The binder covered a largely helical surface of a DUF2470 domain-containing protein from Agrococcus, where a stretch rich in histidine and aspartate lay beside one carrying arginine, valine and methionine. The binder was an antibody Fv. None of its variants was made or assayed, so all structures and outcomes here are predictions.

Target sequence: MTFRYTDDVIEAVVHHMNGDHGDDQLAIVREHARPDAASATLVTLGADGLGFDVEVPEGPELVTERVTVAWPMPIAERADIRRAVVALMPRENTD

Starting Fv: VH: QVQLVQSGAEVKKPGSSVKVSCKASGGSFSTYIYHWVRQAPGQGLEWIGRIDPFLLFTNYNQKFKGRATITADKSTSTAYMELSSLRSEDTAVYYCARPESTNSRIFAYWGQGTLVTVSS VL: QIQLTQSPSSLSASVGDRVTITCSASSSSNRLYWYQQKPGKAPKAWIYYISNLQSGVPSRFSGSGSGTDYTLTISSLQPEDFATYYCQQIYLRLATFGGGTKVEIK

This is the structural model for those sequences.
Amino acid sequence: MTFRYTDDVIEAVVHHMNGDHGDDQLAIVREHARPDAASATLVTLGADGLGFDVEVPEGPELVTERVTVAWPMPIAERADIRRAVVALMPRENTD
Amino acid sequence: QVQLVQSGAEVKKPGSSVKVSCKASGGSFSTYIYHWVRQAPGQGLEWIGRIDPFLLFTNYNQKFKGRATITADKSTSTAYMELSSLRSEDTAVYYCARPESTNSRIFAYWGQGTLVTVSS
Amino acid sequence: QIQLTQSPSSLSASVGDRVTITCSASSSSNRLYWYQQKPGKAPKAWIYYISNLQSGVPSRFSGSGSGTDYTLTISSLQPEDFATYYCQQIYLRLATFGGGTKVEIK
Repeated sequence: MTFRYTDDVIEAVVHHMNGDHGDDQLAIVREHARPDAASATLVTLGADGLGFDVEVPEGPELVTERVTVAWPMPIAERADIRRAVVALMPRENTD
Repeated sequence: QVQLVQSGAEVKKPGSSVKVSCKASGGSFSTYIYHWVRQAPGQGLEWIGRIDPFLLFTNYNQKFKGRATITADKSTSTAYMELSSLRSEDTAVYYCARPESTNSRIFAYWGQGTLVTVSS
Repeated sequence: QIQLTQSPSSLSASVGDRVTITCSASSSSNRLYWYQQKPGKAPKAWIYYISNLQSGVPSRFSGSGSGTDYTLTISSLQPEDFATYYCQQIYLRLATFGGGTKVEIK
């Protein structure tokens, strides 16, 4: 476990994913953790994976729950984060 | 100020390829998505595909898979779109576009367009 | 991938008329946008997330809709509004444009 998750790395990934990949994040959470999720916001990442704040139904209300989606591969360098995130994304052209 | 500057007009023969460039300025290149859109004379807008230079990840309109290749060069802040096996119906103005920096993702910034003419 | 059908493909209207343009999607998506394009120019961002006006867009423009059916309305058409309007949806990194609606002076 040699890769260090610095604040700068975390902030850059969180900003990019929330800015440009919001519907991808919801799909990732629905596939890997909470099929009933109504929203997913990336808040952090670390050795355990991607950390999301997720709104889920509880009766007539939505409640926020922290959800971690594990990395699908080992993370040893910054480029591995990029590859892992892409590997998690749903395939848009699967017909 | 955000600016997208495209390469100049091209005249191509059927069966050849064209590569259009889009140089971005006025922001950090790798933090934004770059889209390619074309418009044939008198016709509507047609989305070709996009590249995310932060993730090095491309996505294409299925119509163009196998013919379109979108790339980016971070060192020159330039996105590229290459279209192969050109036909006369590929004659169009080709635009690059970048989403607004806000969460809206609407294409707020457009290049000037590059006319590609395919004729024998 | 999402397909968008705009109607009408063109219309003629007088200054002051109320104009409505429709966009029907083949699949549901909440991320619907509108663009204005004048001849010889690149499109301009106009309305985002169905109903929110871009900065500088006159308040006579509005957007509405849900599910698969969306509208752009101009409450009182002005001379500068003659243009072609395109709807667009984005879902899972793919974008699709509608066929466009050309608004012409009667």

Numbering is sequential along each chain and follows no antibody scheme. In the starting design, which served as the first lead, heavy-chain CDR-H2 laid Phe54, Leu55, Leu56 and Phe57 across the target's helices, while its Asp52 hydrogen-bonded to target His16 and His21. Heavy-chain Ile33 and Arg105 met target Asp20, and light-chain CDR-L3 covered target Asp23, Asp24 and the loop around Pro90.

## Design 1: heavy-chain 55

With heavy-chain L55R, predicted binding was far weaker than for the starting design. Leu55 had nestled among target His16, His21, Arg82 and Val85, and the variant could not be placed reliably. Putting a positive charge into a partly nonpolar site beside Arg82 was probably costly.

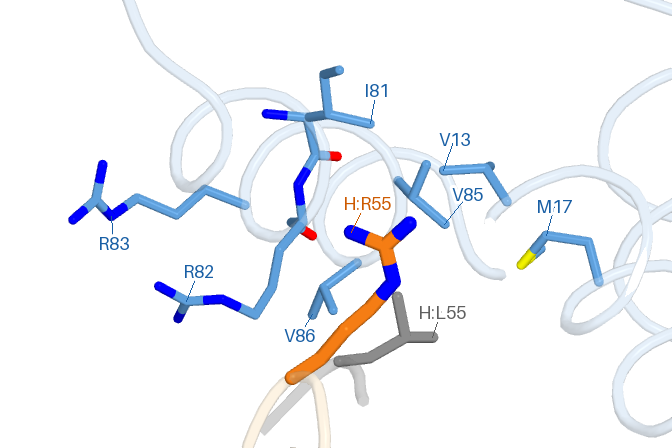
Heavy-chain L55R laid onto the earlier design's pose, with the old side chain gray, the new one orange and target residues, including Met17, Arg82 and Val85, blue. The close-ups each come from a single predicted structure, whose polar contacts are dashed; a bond that most other predictions lack is treated as absent in the text.

## Design 2: heavy-chain 54 and 57

Heavy-chain F54Y/F57V scored below the current lead. Tyr54 kept target His16 but traded Ala12 and Val13 for packing against Arg82 and a hydrogen bond to Arg78. Val57 still reached target Val86 but no longer Met89. Heavy-chain Leu56 also came off target Arg82, and light-chain Leu92 off Pro90. The lost packing may have outweighed the new contacts.

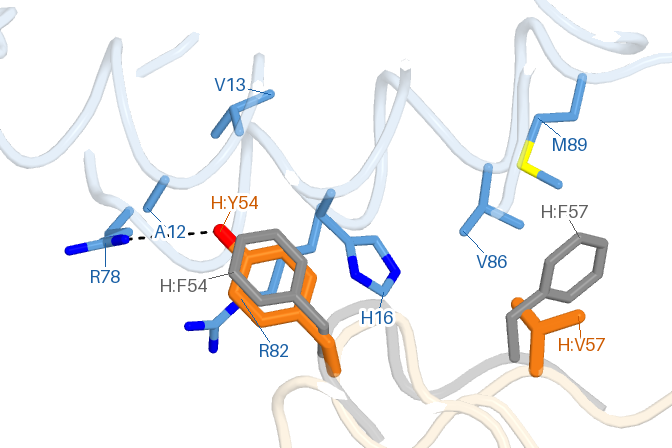
Heavy-chain F54Y/F57V with target Ala12, Val13, His16, Arg78, Arg82, Val86 and Met89.

## Design 3: heavy-chain 55

Heavy-chain L55Y was predicted to destabilize the complex severely. No dependable bound structure emerged, but a phenol ring may simply be too large for the space leucine filled between the target's histidines and Val85.

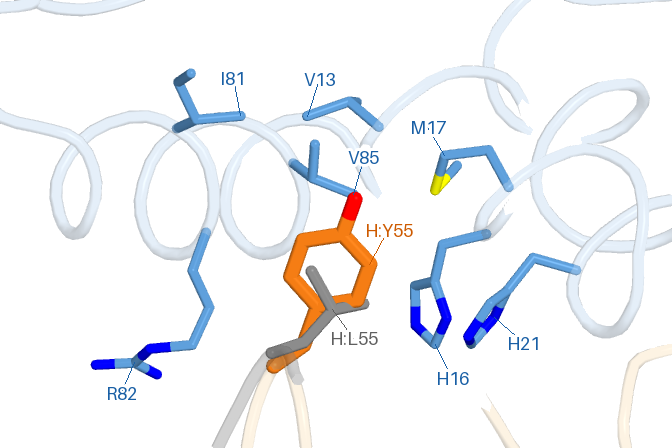
Heavy-chain L55Y among target His16, Met17, His21, Arg82 and Val85.

## Design 4: light-chain 90

Computed binding went down with light-chain I90Y. Neither residue made steady contact with the target, yet heavy-chain Arg105 lost its salt bridge to target Asp20, and light-chain Leu92 its backbone hydrogen bond to Asp23. The larger ring presumably disturbed the neighbouring loops.

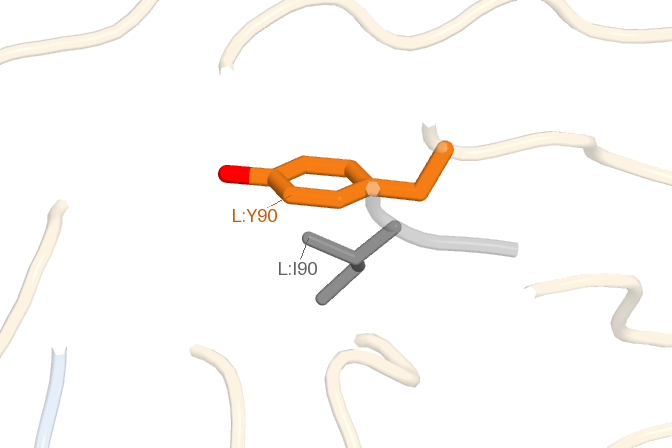
Light-chain I90Y, with no target residue near enough to be drawn.

## Design 5: heavy-chain 57

Heavy-chain F57W scored far below the current lead. Phe57 had rested against target Val86 and Met89. The variant's position was uncertain, so crowding by the bulkier indole is only an inference.

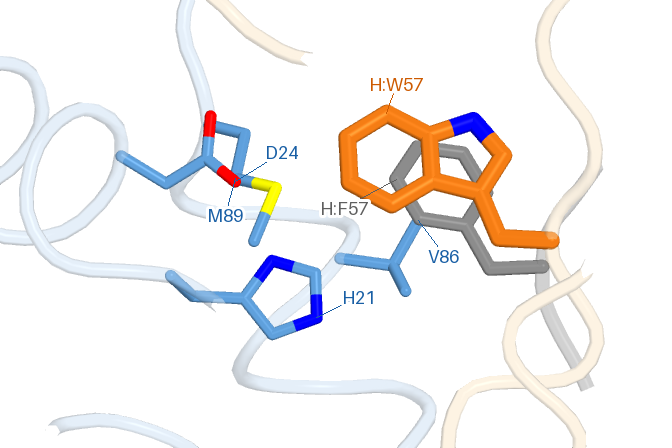
Heavy-chain F57W with target His21, Asp24, Val86 and Met89.

## Design 6: heavy-chain 54 and light-chain 93

For heavy-chain F54I/light-chain R93Y, predicted binding was greatly reduced, and the Fv found no convincing placement. Phe54 had covered target Ala12, Val13 and His16. Arg93 had lain against target His21 and Met89, formed salt bridges with Asp24 and Glu92, and hydrogen-bonded to the Pro90 backbone. Either loss could have been responsible.

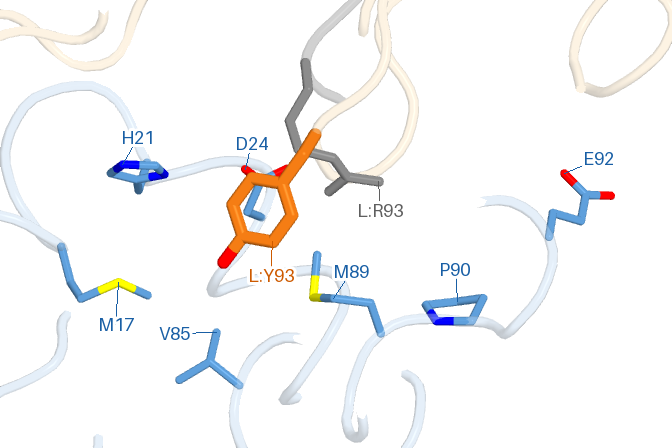
Light-chain R93Y with target His21, Asp24, Met89, Pro90 and Glu92.

## Design 7: heavy-chain 55 and light-chain 92

Computed binding dropped sharply with heavy-chain L55M/light-chain L92E, and the complex was poorly defined. Methionine kept position 55 nonpolar but gave up leucine's branched shape. Glutamate put an acid where Leu92 had touched target Asp23 and Pro90, which might invite repulsion. The two effects could not be separated.

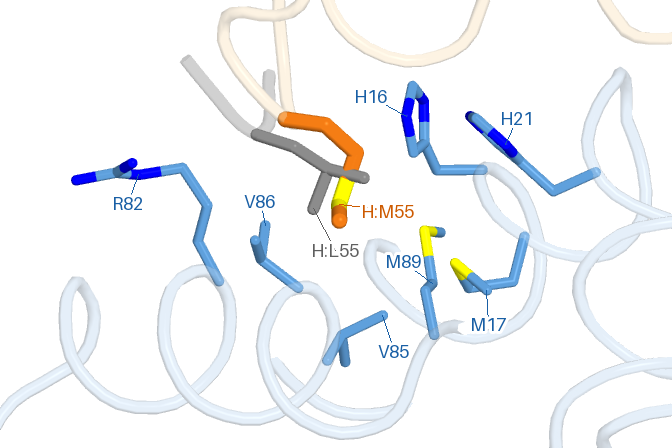
Heavy-chain L55M among target His16, Met17, His21, Arg82 and Val85.

## Design 8: heavy-chain 54

Heavy-chain F54Y alone made predicted binding far weaker, with no reliable bound arrangement. A hydroxyl may sit poorly against target Ala12 and Val13. The same tyrosine had fared less badly alongside F57V, so the smaller neighbour perhaps gave the loop room to adjust.

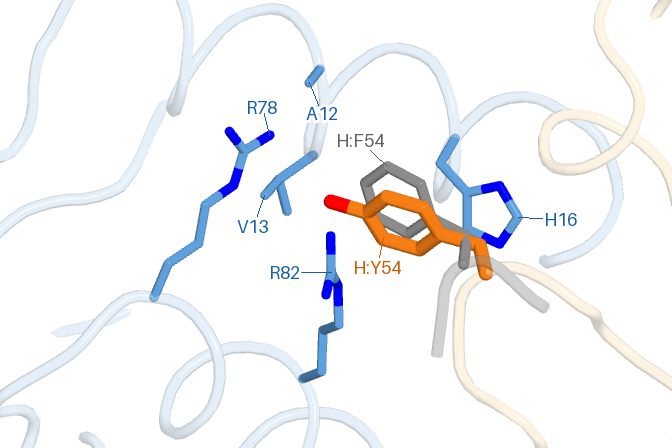
Heavy-chain F54Y with target Ala12, Val13, His16, Arg78 and Arg82.

## Design 9: heavy-chain 54

Heavy-chain F54Q was predicted to destabilize the complex greatly. Its contacts could not be assigned, but a flexible polar amide seems a poor substitute for a phenyl ring on the patch formed by target Ala12, Val13 and His16.

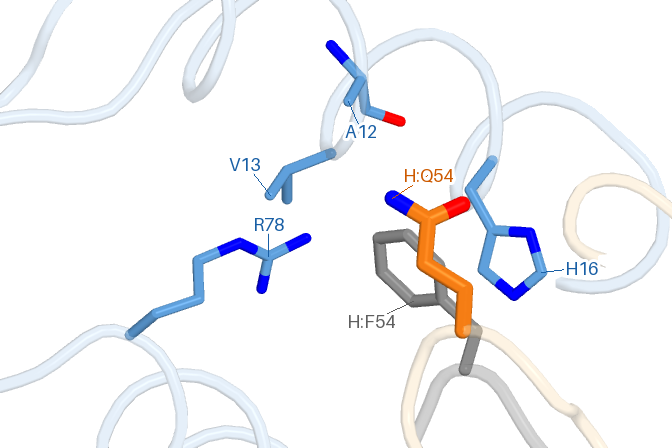
Heavy-chain F54Q with target Ala12, Val13, His16 and Arg78.

## Design 10: heavy-chain 33 and 56

Predicted binding was reduced with heavy-chain I33V/L56P. Val33 lay against target Asp20 as isoleucine had, whereas Pro56 left target Arg82 and only grazed Val86. Heavy-chain Leu55 exchanged target His16 and His21 for Val86 and a backbone hydrogen bond to Arg82, and heavy-chain Asp52 drew near the like-charged Asp20. Proline may have reshaped CDR-H2, although neither substitution was tried alone.

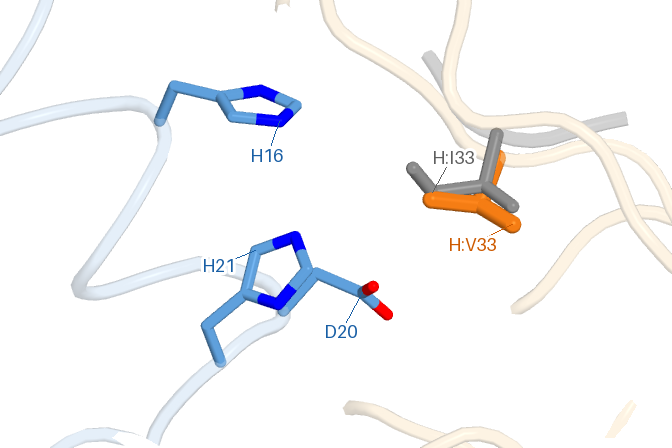
Heavy-chain I33V with target His16, Asp20 and His21.

## Design 11: heavy-chain 56 and 103

Predicted binding was stronger with heavy-chain L56E/N103G, which became the current lead. Glu56 preserved leucine's packing against target Arg82 and added a salt bridge to it. Gly103 brushed target Gly19, where asparagine had made no lasting contact. The charge pair is the more obvious explanation, but the gain belongs to both substitutions together, and both were carried forward.

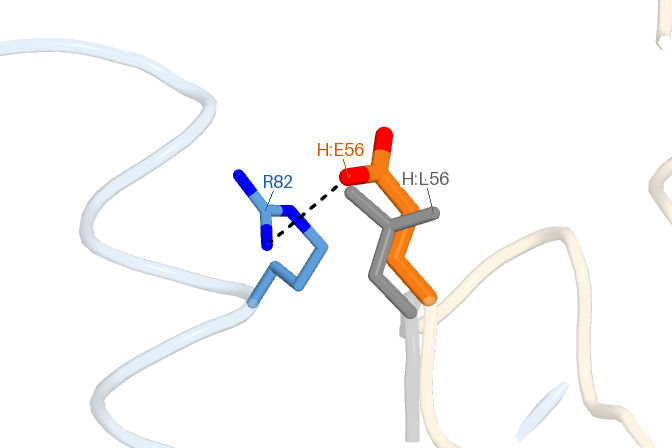
Heavy-chain L56E with target Arg82.

## Design 12: heavy-chain 33

Heavy-chain I33E scored far below the current lead. Nonpolar packing against target Asp20 gave way to an acid facing an acid, and heavy-chain Asp52 also came close to Asp20. Heavy-chain Arg50 and Arg105 lost their salt bridges to target Asp20 and Asp23, respectively, and light-chain Leu92 its hydrogen bond to Asp23. Repulsion probably unsettled this whole network.

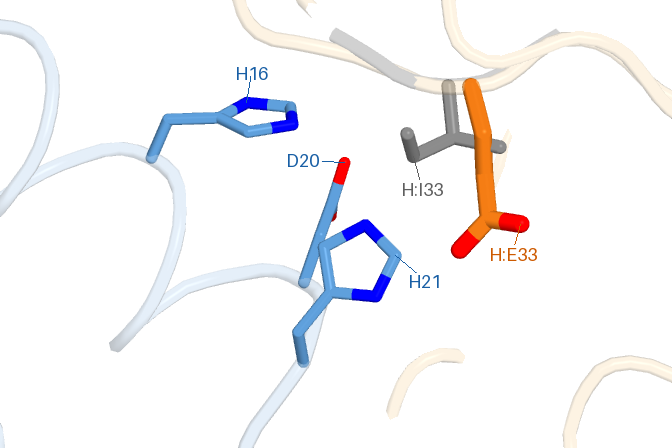
Heavy-chain I33E with target His16, Asp20 and His21.

## Design 13: heavy-chain 50 and light-chain 92

With heavy-chain R50Y/light-chain L92H, computed binding went down steeply. Tyr50 offered nothing in place of the salt bridge to target Asp20, and heavy-chain Arg105 let go of that aspartate too. His92 merely skimmed target Asp23 and Glu92, without leucine's packing or backbone hydrogen bond. Both changes appear to have loosened the hold on the acidic patch.

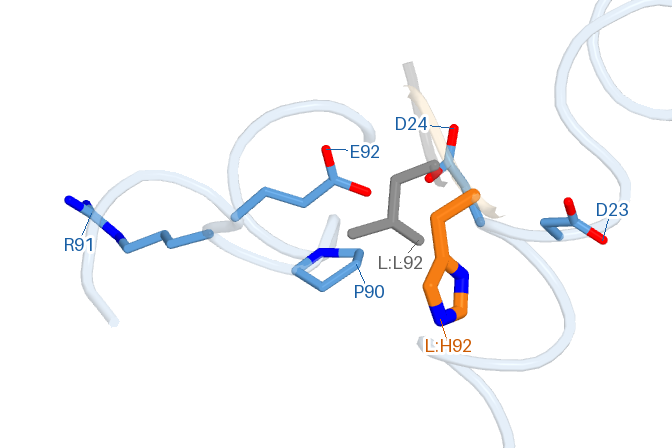
Light-chain L92H with target Asp23, Asp24, Pro90 and Glu92.

## Design 14: light-chain 93

Light-chain R93Q weakened predicted binding. The shorter, neutral glutamine hardly reached target Asp24 and lost arginine's packing, salt bridges and hydrogen bond to Pro90. Heavy-chain Arg50 and Arg105 also lost their salt bridges to target Asp20. A new one between heavy-chain Lys65 and target Asp95 evidently did not compensate.

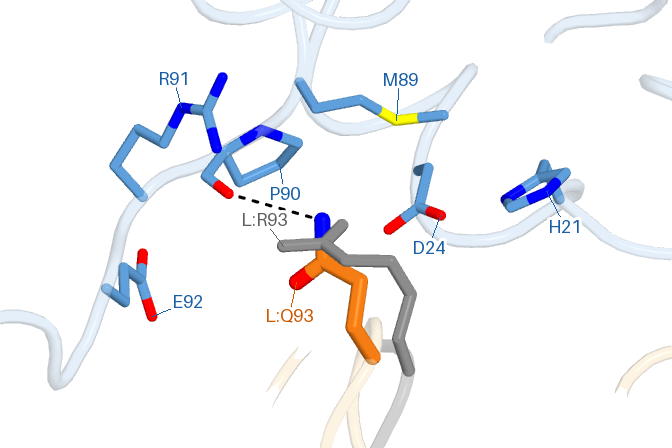
Light-chain R93Q with target His21, Asp24, Met89, Pro90 and Glu92.

## Design 15: heavy-chain 102

Heavy-chain T102D was predicted to stabilize the complex and joined the current lead. Threonine had made no steady contact, and aspartate only grazed target Gly19. Next door, however, heavy-chain Gly103 gained a backbone-to-backbone hydrogen bond with Gly19, suggesting that the substitution worked by positioning CDR-H3.

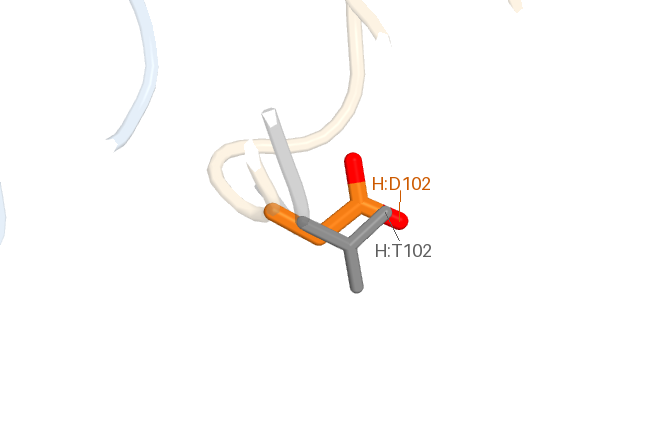
Heavy-chain T102D, with no target residue near enough to be drawn.

## Design 16: light-chain 31

Computed binding went up with light-chain R31V, and the substitution was kept. Arg31 had packed against target Asp23 and formed a salt bridge with it, whereas valine made no persistent contact. Light-chain Leu92 gained packing against target Asp24, so CDR-L3 may have settled more closely, but the contacts do not fully explain the result.

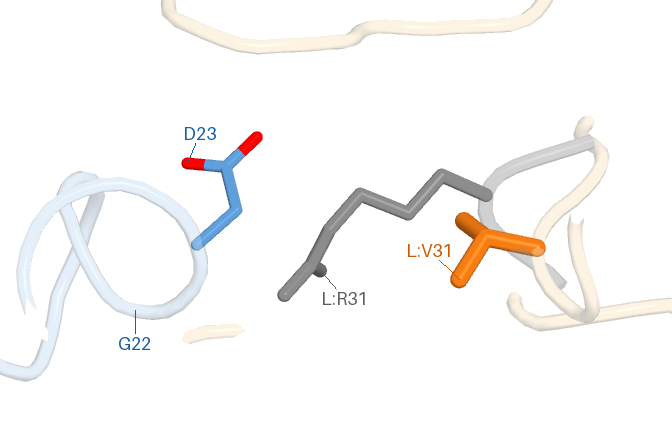
Light-chain R31V with target Gly22 and Asp23.

## Design 17: heavy-chain 103

Heavy-chain G103T scored below the current lead. The backbone hydrogen bond to target Gly19 disappeared, and heavy-chain Asp102 replaced Ser101 as the hydrogen-bond partner of target His15. Glycine probably permits a close backbone approach that is harder for threonine or the original asparagine.

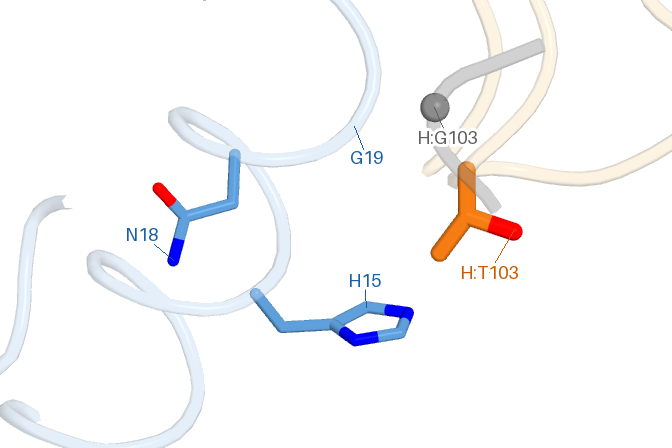
Heavy-chain G103T with target His15, Asn18 and Gly19.

## The top-ranked design

Design 16 ranked highest, carrying heavy-chain L56E/T102D/N103G and light-chain R31V. Its predicted binding was far stronger than that of the starting design, and its interface was modelled with confidence.

Final Fv: VH: QVQLVQSGAEVKKPGSSVKVSCKASGGSFSTYIYHWVRQAPGQGLEWIGRIDPFLEFTNYNQKFKGRATITADKSTSTAYMELSSLRSEDTAVYYCARPESDGSRIFAYWGQGTLVTVSS VL: QIQLTQSPSSLSASVGDRVTITCSASSSSNVLYWYQQKPGKAPKAWIYYISNLQSGVPSRFSGSGSGTDYTLTISSLQPEDFATYYCQQIYLRLATFGGGTKVEIK

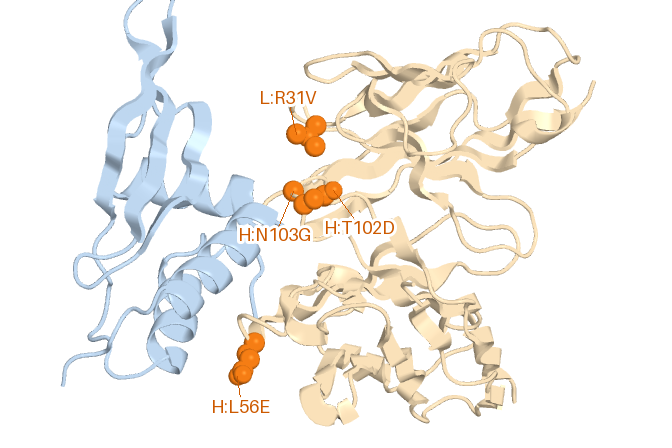
The whole final complex, with the target pale blue, the binder pale orange and the side chains that differ from the start as orange spheres.

## What this target wants

The predictions favor closely fitted nonpolar side chains in heavy-chain CDR-H2: Phe54 on target Ala12, Val13 and His16, Leu55 among His16, Met17, His21 and Val85, and Phe57 on Val86 and Met89. Every design that altered these positions scored lower, even when the change looked conservative. Beside them, heavy-chain Asp52 bonded to the target's histidines but was never varied, and an acid at heavy-chain 56 appeared to suit target Arg82.

At the acidic patch, the predictions favor arginines at heavy-chain 50 and 105 for target Asp20 and at light-chain 93 for Asp24, although only the last was changed in isolation. Aliphatic side chains at heavy-chain 33 and light-chain 92 completed that surface. Not every salt bridge was worth keeping, since valine scored above arginine at light-chain 31. In CDR-H3, heavy-chain Asp102 with Gly103 was the preferred combination for meeting the backbone of target Gly19.

The models argue against added bulk or polarity in the nonpolar core, an acid at heavy-chain 33, a large ring at light-chain 90, threonine at heavy-chain 103 and, less certainly, proline at heavy-chain 56.